Side-chain replacements in a minibinder against a bacterial Rieske domain

This site on a bacterial Rieske domain-containing protein poses a mixed chemical problem. Its loops present hydrophobic side chains and histidines close to acidic groups, so a binder must cover nonpolar surface while accommodating charges that are costly to remove from water.

Target sequence: MNSLKFSALQDRKPVKINVRGEDICVTRIGDEVFAIGDVCTHSDASLSEGDVTDFKIECWLHGAEFDLRTGEALTLPANIPAKTYQVNIVDDVVEVQVN

Starting minibinder, 78 residues: GKSKEELIEIILEYYKAMGFEDQVDDLREFFQMLSREELVKAFLRILIRARRVQIKRGNKKKVKIVAKYYKLFKKAAQ

A model of the two together, with the target as the first chain:
């Protein structure tokens, strides 16, 4: 049982979690939490090691940016969207759904 | 300063040294689409972030590689 608490997340500081074998980049922004695949689709870099500004995350290896809400690749060199995951927050527990 | 094409070669050698040789052809195309000014700003930003990541990981070898290419590239771009 992997429990990630909403109150433990720092604003715009992503964390990497593993759910059912998938590495997931989880980012809190205000009262919202977003989850995208942690492997940059352009490279094998971990997105959770990148910087978050507004609703964007920037890959440290190539500088590609992704939208945290939709997974869209916003800037080159990335052109394949990151996978998104549904997130529910129930009683301070962040639940990330992996299908 | 060095030409845009010469700067791109330095960038590609950096990625080879960091273990990403299989991405060099795609990266060449990407950096070729940028102006020289955009390319310089983009790659210096990449190196700054890469250094932070490798320090946090404790990867002293890659920290040295990033530092080497930061110094080399900054001088070449002047």
């Amino acid at each position: 049982m992997n429990s990630l608490k909403f109150s433990a997340l720092q604003d715009r500081k992503p964390v990497k979690i593993n759910v059912r074998g998938e590495d997931i980049c989880v980012t809190r922004i205000g009262d919202e939490v977003f989850a995208i695949g942690d492997v940059c689709t352009h490279s094998d870099a971990s997105l959770s090691e990148g910087d978050v500004t507004d609703f964007k995350i920037e890959c440290w290896l190539h500088g590609a940016e992704f939208d945290l809400r939709t997974g869209e690749a916003l800037t080159l060199p990335a052109n394949i969207p990151a996978k998104t995951y549904q997130v529910n927050i129930v009683d301070d527990v962040v639940e990330v759904q992996v299908n | 300063g060095k030409s845009k094409e010469e700067l791109i070669e330095i960038i590609l050698e950096y990625y080879k040294a960091m273990g990403f040789e299989d991405q060099v052809d795609d990266l060449r195309e990407f950096f070729q689409m940028l102006s020289r000014e955009e390319l310089v700003k983009a790659f210096l930003r990449i190196l700054i972030r890469a250094r932070r990541v490798q320090i946090k990981r404790g990867n002293k070898k890659k920290v040295k590689i990033v530092a080497k290419y930061y110094k080399l590239f900054k001088k070449a771009a002047q």

All structures here are modeled, and all binding outcomes are predictions from those models, not measurements.

At the start, binder Tyr15, Phe20, Gln23, Leu27 and Ile46 gather around target Leu61 and His62, while binder Phe30 covers target Leu76 and Pro77. Helix 3 of the binder sets Ala50 and Val53 against target Trp60, and its arginines face target Glu49, Asp51 and Glu58. Each mutant is made from, and ranked against, the best design so far, called the template.

In the computational screen, Val53→Gln is predicted to weaken binding. Valine in helix 3 rests against target Glu49 and Trp60, whereas the mutant cannot be placed reliably. A longer, polar side chain probably suits this spot poorly.

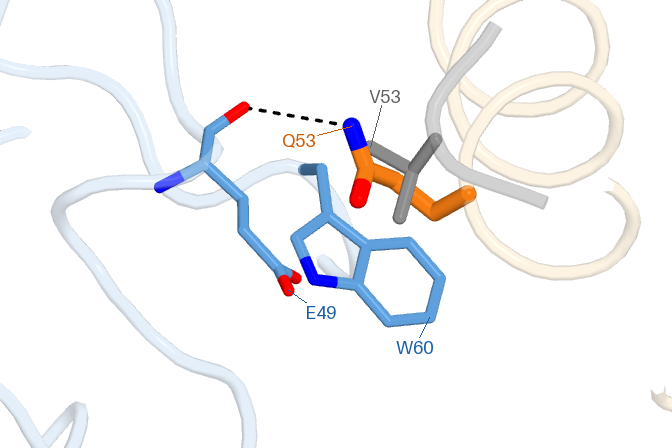
Val53→Gln near target Glu49 and Trp60, with the old side chain gray, the new one orange and target residues blue. In every panel, a dashed line is a polar contact in that particular model; the description keeps to bonds found in a majority of the models.

With the template as the baseline, Tyr15→Ala lowers predicted affinity. This helix 1 tyrosine lies against target Leu61 and His62 and hydrogen-bonds to the Leu61 backbone. Alanine has neither ring nor hydroxyl, which may explain why the mutant's position is uncertain.

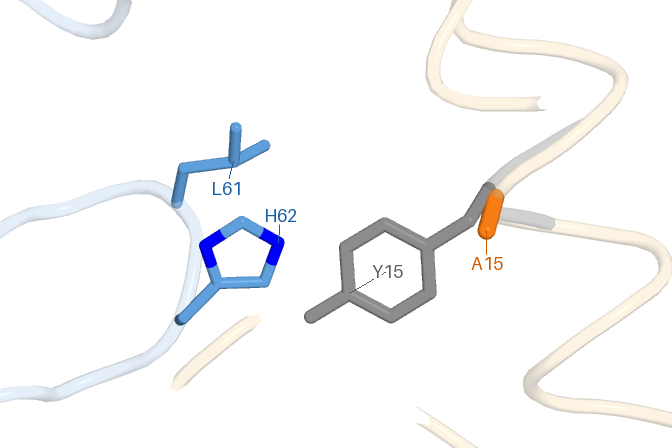
Tyr15→Ala, overlaid on the template's pose, with target Leu61 and His62.

If Phe30→Tyr is made, binding is likely to be comparable. Either ring reaches from helix 2 to cover target Leu76 and Pro77, so the hydroxyl appears to add little. The template keeps phenylalanine.

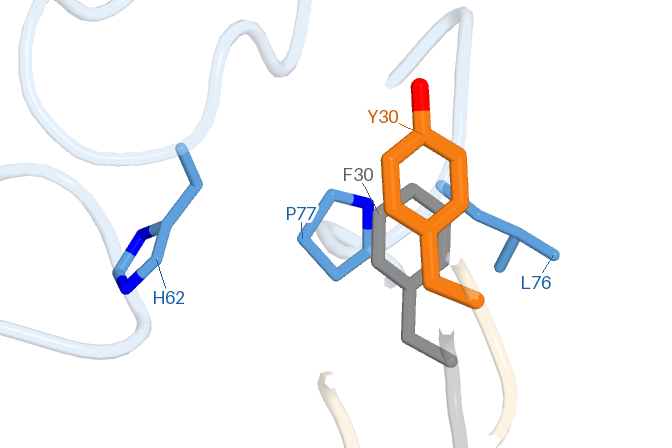
Phe30→Tyr with target His62, Leu76 and Pro77.

For Phe20→Tyr, predicted binding moves in neither direction. This binder loop residue leans on target Leu61 in both forms, suggesting that the shared ring is what matters. The replacement is not kept.

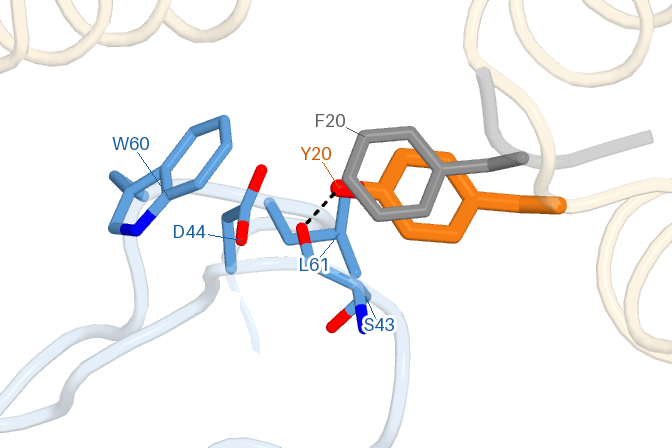
Phe20→Tyr with target Ser43, Asp44, Trp60 and Leu61.

What Val53→His/Arg57→Asn produces is weaker modeled binding. Helix 3 gives up the valine against target Glu49 and Trp60 and the arginine that forms a salt bridge with Glu49. No dependable complex emerges, and either replacement could be responsible.

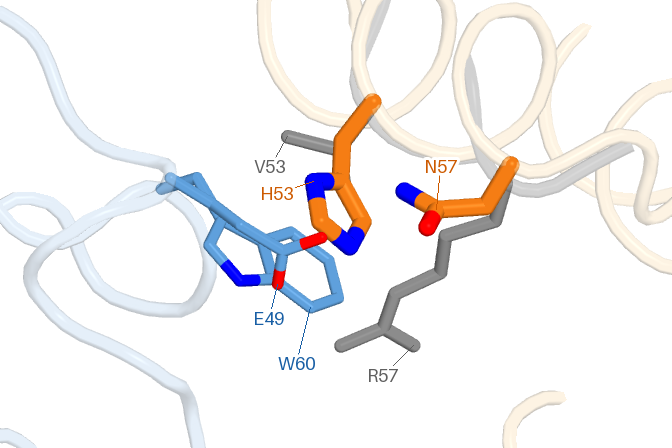
Val53→His/Arg57→Asn, overlaid on the template's pose, with target Glu49 and Trp60.

In the screen, Arg45→Val/Gln54→Asn is predicted to weaken binding. In the template's helix 3, Arg45 pairs with target Glu58, while Gln54 only grazes target Trp60. The lost charge is a plausible cause, but the replacements are not separated and the mutant's placement is unreliable.

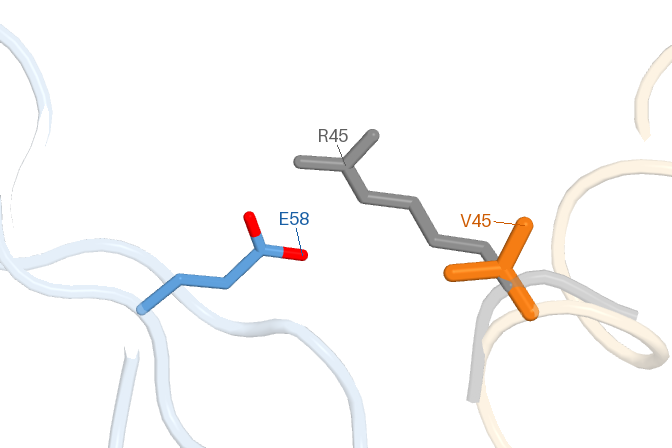
Arg45→Val with target Glu58.

Relative to the template, Arg49→Lys/Arg57→Lys keeps predicted affinity near baseline. Both helix 3 positions stay positive, with Lys49 bridging to target Asp51 and Glu58 and Lys57 to target Glu49. The conserved charge pairing fits the outcome, and the template is unchanged.

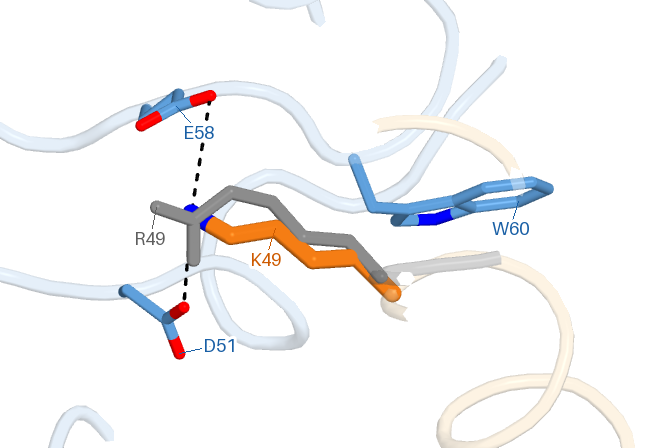
Arg49→Lys in the double mutant, with target Asp51, Glu58 and Trp60.

If Arg49→Lys is made alone, binding is expected to be better. Lysine retains the salt bridges to target Asp51 and Glu58 but no longer packs against Asp51, and binder Tyr15, Gln23 and Leu27 lose interactions with target His62. These contacts do not explain the gain, although the preceding mutant suggests that Arg57→Lys cancels it. The template now carries Lys49 and retains Arg57.

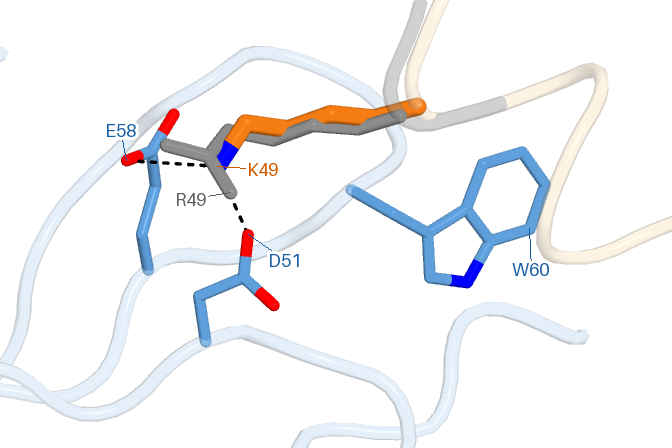
Arg49→Lys alone, with target Asp51, Glu58 and Trp60.

For Phe30→Val, the direction of predicted binding is downward. The ring over target Leu76 and Pro77 is gone, and the mutant has no well-defined bound position. Since tyrosine is tolerated here, valine is probably too short to span the gap from helix 2.

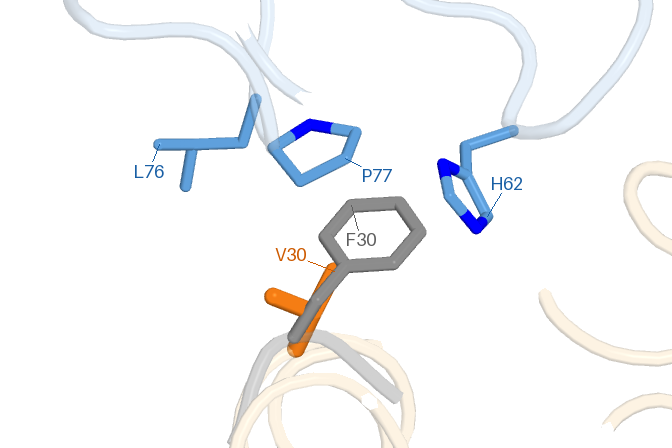
Phe30→Val with target His62, Leu76 and Pro77.

Val53→Met produces far weaker modeled binding. Valine's fit against target Glu49 and Trp60 gives way to an uncertain arrangement. Methionine is nonpolar yet fares poorly, as glutamine does, which suggests that this position needs compactness and that hydrophobicity is not enough.

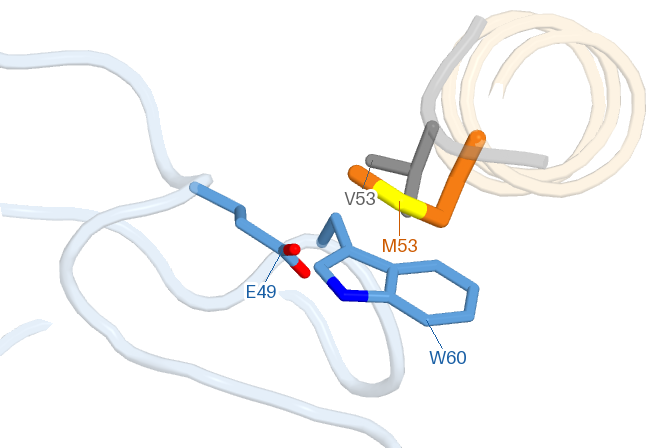
Val53→Met with target Glu49 and Trp60.

In the screen, Gln23→Tyr/Phe30→Tyr is predicted to strengthen binding. In helix 2, Gln23 only skims the target loops around His42 and His62, whereas Tyr23 settles against His42. Binder Tyr30 preserves the contact with target Leu76 and Pro77. The new packing may help, given that Phe30→Tyr is neutral on an earlier template, but Tyr23 is not tested alone. Both replacements are carried forward.

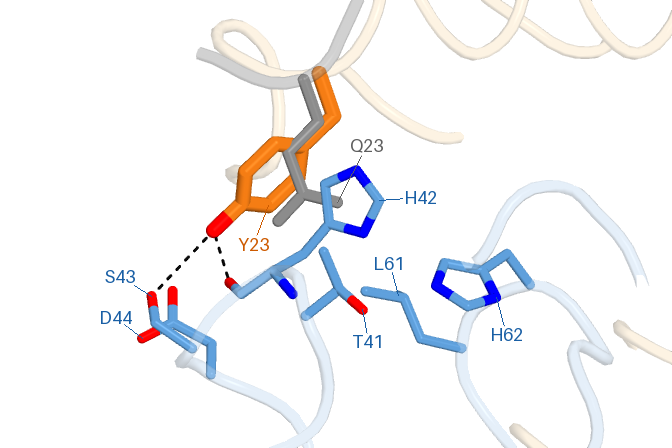
Gln23→Tyr with target Thr41, His42, Ser43, Asp44, Leu61 and His62.

Against this template, Lys49→Gly sharply lowers predicted affinity. The salt bridges to target Asp51 and Glu58 disappear, leaving a marginal contact with target Trp60. Those acids presumably need a positive partner, and glycine's flexibility may also loosen helix 3.

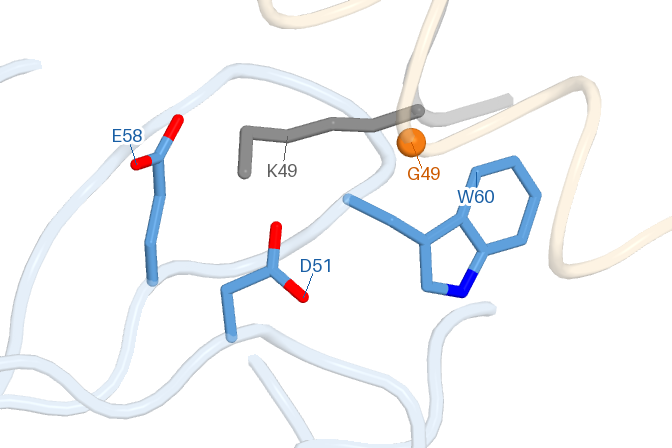
Lys49→Gly with target Asp51, Glu58 and Trp60.

If Lys49→Leu/Arg52→Val is made, binding is expected to be much poorer. In the template, Lys49 pairs with target Asp51 and Glu58, and Arg52 with Asp51. The mutant finds no convincing placement, plausibly because nonpolar side chains cannot compensate these strand carboxylates, although each replacement's share is unknown.

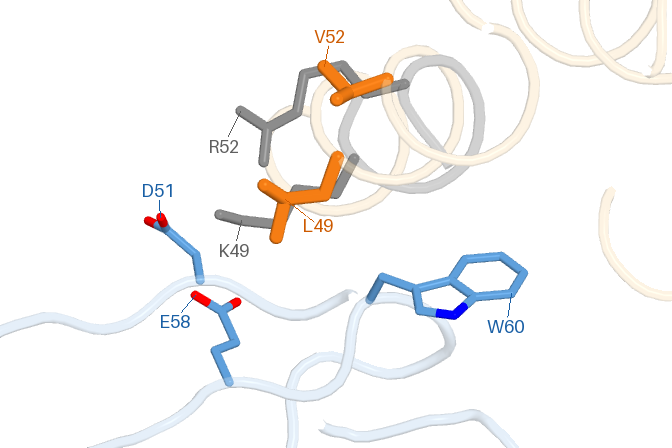
Lys49→Leu/Arg52→Val with target Asp51, Glu58 and Trp60.

For Asp26→Met/Lys62→Arg, predicted binding moves steeply upward. In helix 2, Asp26 hardly reaches target His42, whereas Met26 lies on target Pro77. In helix 4, Lys62 has no lasting partner, whereas Arg62 forms a salt bridge with target Asp44. The added nonpolar contact, the new ion pair and the removal of an acid near an acidic target could each contribute. Both replacements join the template.

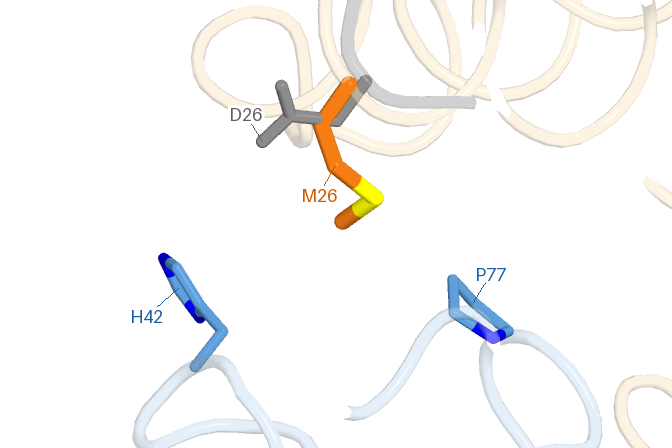
Asp26→Met with target His42 and Pro77.

In the screen, Phe20→Asn is predicted to weaken binding. In the current template, the loop phenylalanine nestles among target His42, Trp60 and Leu61, while asparagine merely brushes target Asp44 and Leu61. Binder Tyr23 gains contact with Leu61, apparently too little to make up for the ring.

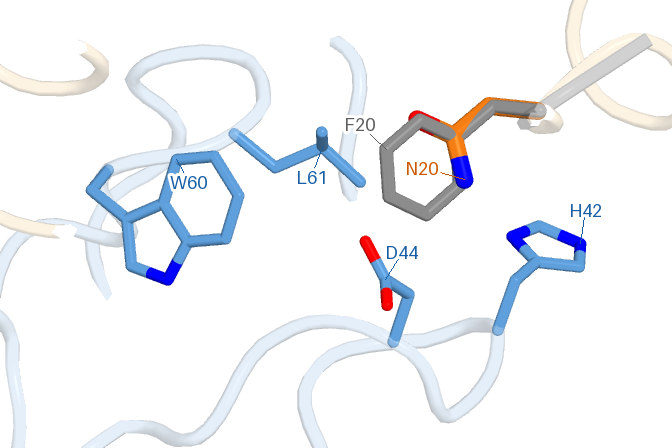
Phe20→Asn with target His42, Asp44, Trp60 and Leu61.

With the template as the baseline, Tyr23→Leu raises predicted affinity. Tyrosine by now packs against target Thr41 and His42 and hydrogen-bonds to the Thr41 backbone. Leucine keeps the packing without the bond, so nonpolar fit may matter more at this helix 2 position. Leu23 is carried forward.

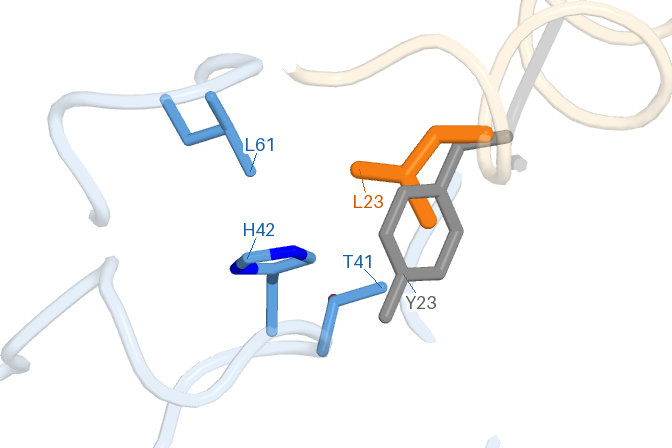
Tyr23→Leu with target Thr41, His42 and Leu61.

If Phe20→Arg/Arg62→Thr is made, binding is expected to be much poorer. Binder Arg20 bonds to the target's Ser43 backbone and pairs with Asp44, but the ring's packing against His42, Asp44, Trp60 and Leu61 is lost. Binder Thr62 makes no stable contact, Arg57 releases target Asp44, and Leu23 leaves target His42. The new polar contacts seem unable to offset this wider disruption, which cannot be assigned to one replacement.

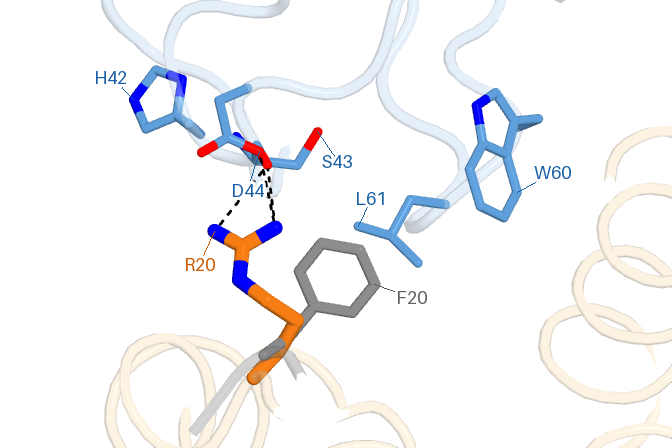
Phe20→Arg with target His42, Ser43, Asp44, Trp60 and Leu61.

For Tyr15→Met/Ala50→Leu, predicted binding moves steeply downward. Met15 scarcely meets target Leu61 and lacks the hydrogen bond to its backbone, while Leu50 still contacts target Trp60. Binder Leu23 gains contact with Leu61, and Phe20 loses it with target Asp44. Removing the tyrosine may be costly, as with Tyr15→Ala, but crowding by Leu50 is also possible.

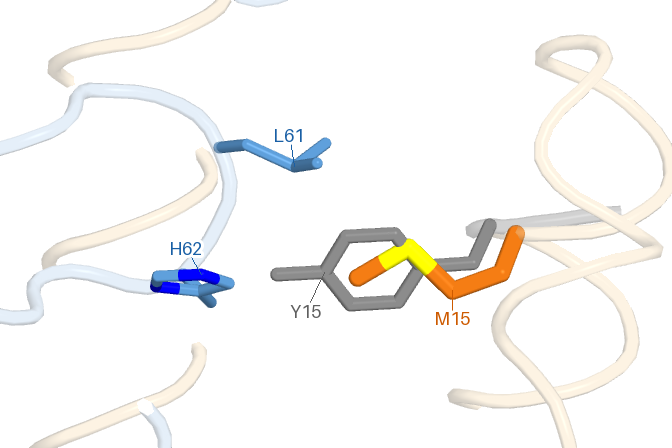
Tyr15→Met with target Leu61 and His62.

What Asp22→Lys produces is weaker modeled binding. This helix 2 aspartate has only a glancing contact with target His42, and lysine has no persistent partner, while binder Leu23 picks up target Leu61. The contacts do not account for the decline, and Asp22 stays.

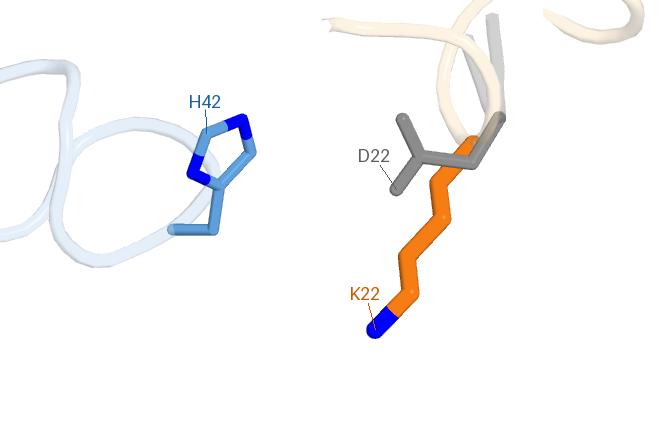
Asp22→Lys with target His42.

The best design of the series carries Gln23→Leu/Asp26→Met/Phe30→Tyr/Arg49→Lys/Lys62→Arg. It is predicted to bind far better than the start, and its interface is modeled with confidence.

Final sequence: GKSKEELIEIILEYYKAMGFEDLVDMLREYFQMLSREELVKAFLRILIKARRVQIKRGNKKRVKIVAKYYKLFKKAAQ

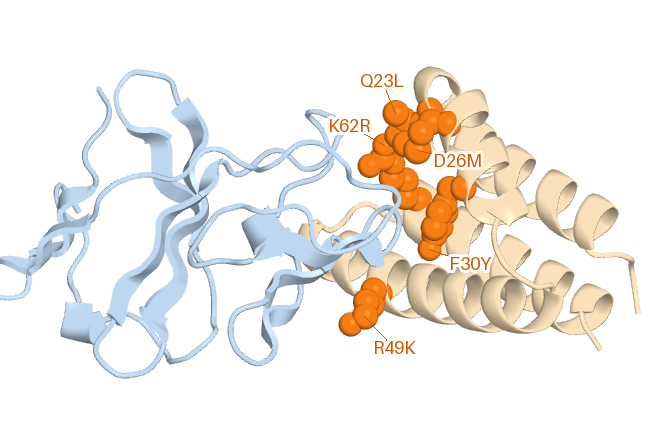
The final complex, with the target pale blue, the binder pale orange and side chains that differ from the start as orange spheres.

The predictions favor a binder that covers the target's loops with aromatic and nonpolar side chains. Binder position 15 suits tyrosine, which both packs against target Leu61 and bonds to its backbone. Phenylalanine or tyrosine serves at position 20, beside target Trp60 and Leu61, and at position 30, over target Leu76 and Pro77. Leucine is preferred at 23, against target Thr41 and His42, and compact valine at 53, against Trp60.

The target's acids call for positive partners along helix 3: Arg45, Lys49 and Arg52 facing target Asp51 and Glu58, and Arg57 facing target Asp44 and Glu49. Binder Met26 on target Pro77 and binder Arg62 at target Asp44 are favored as a pair. The models disfavor small side chains in place of the rings, longer ones at position 53, lysine at 22, and uncharged residues opposite the target's acidic strands.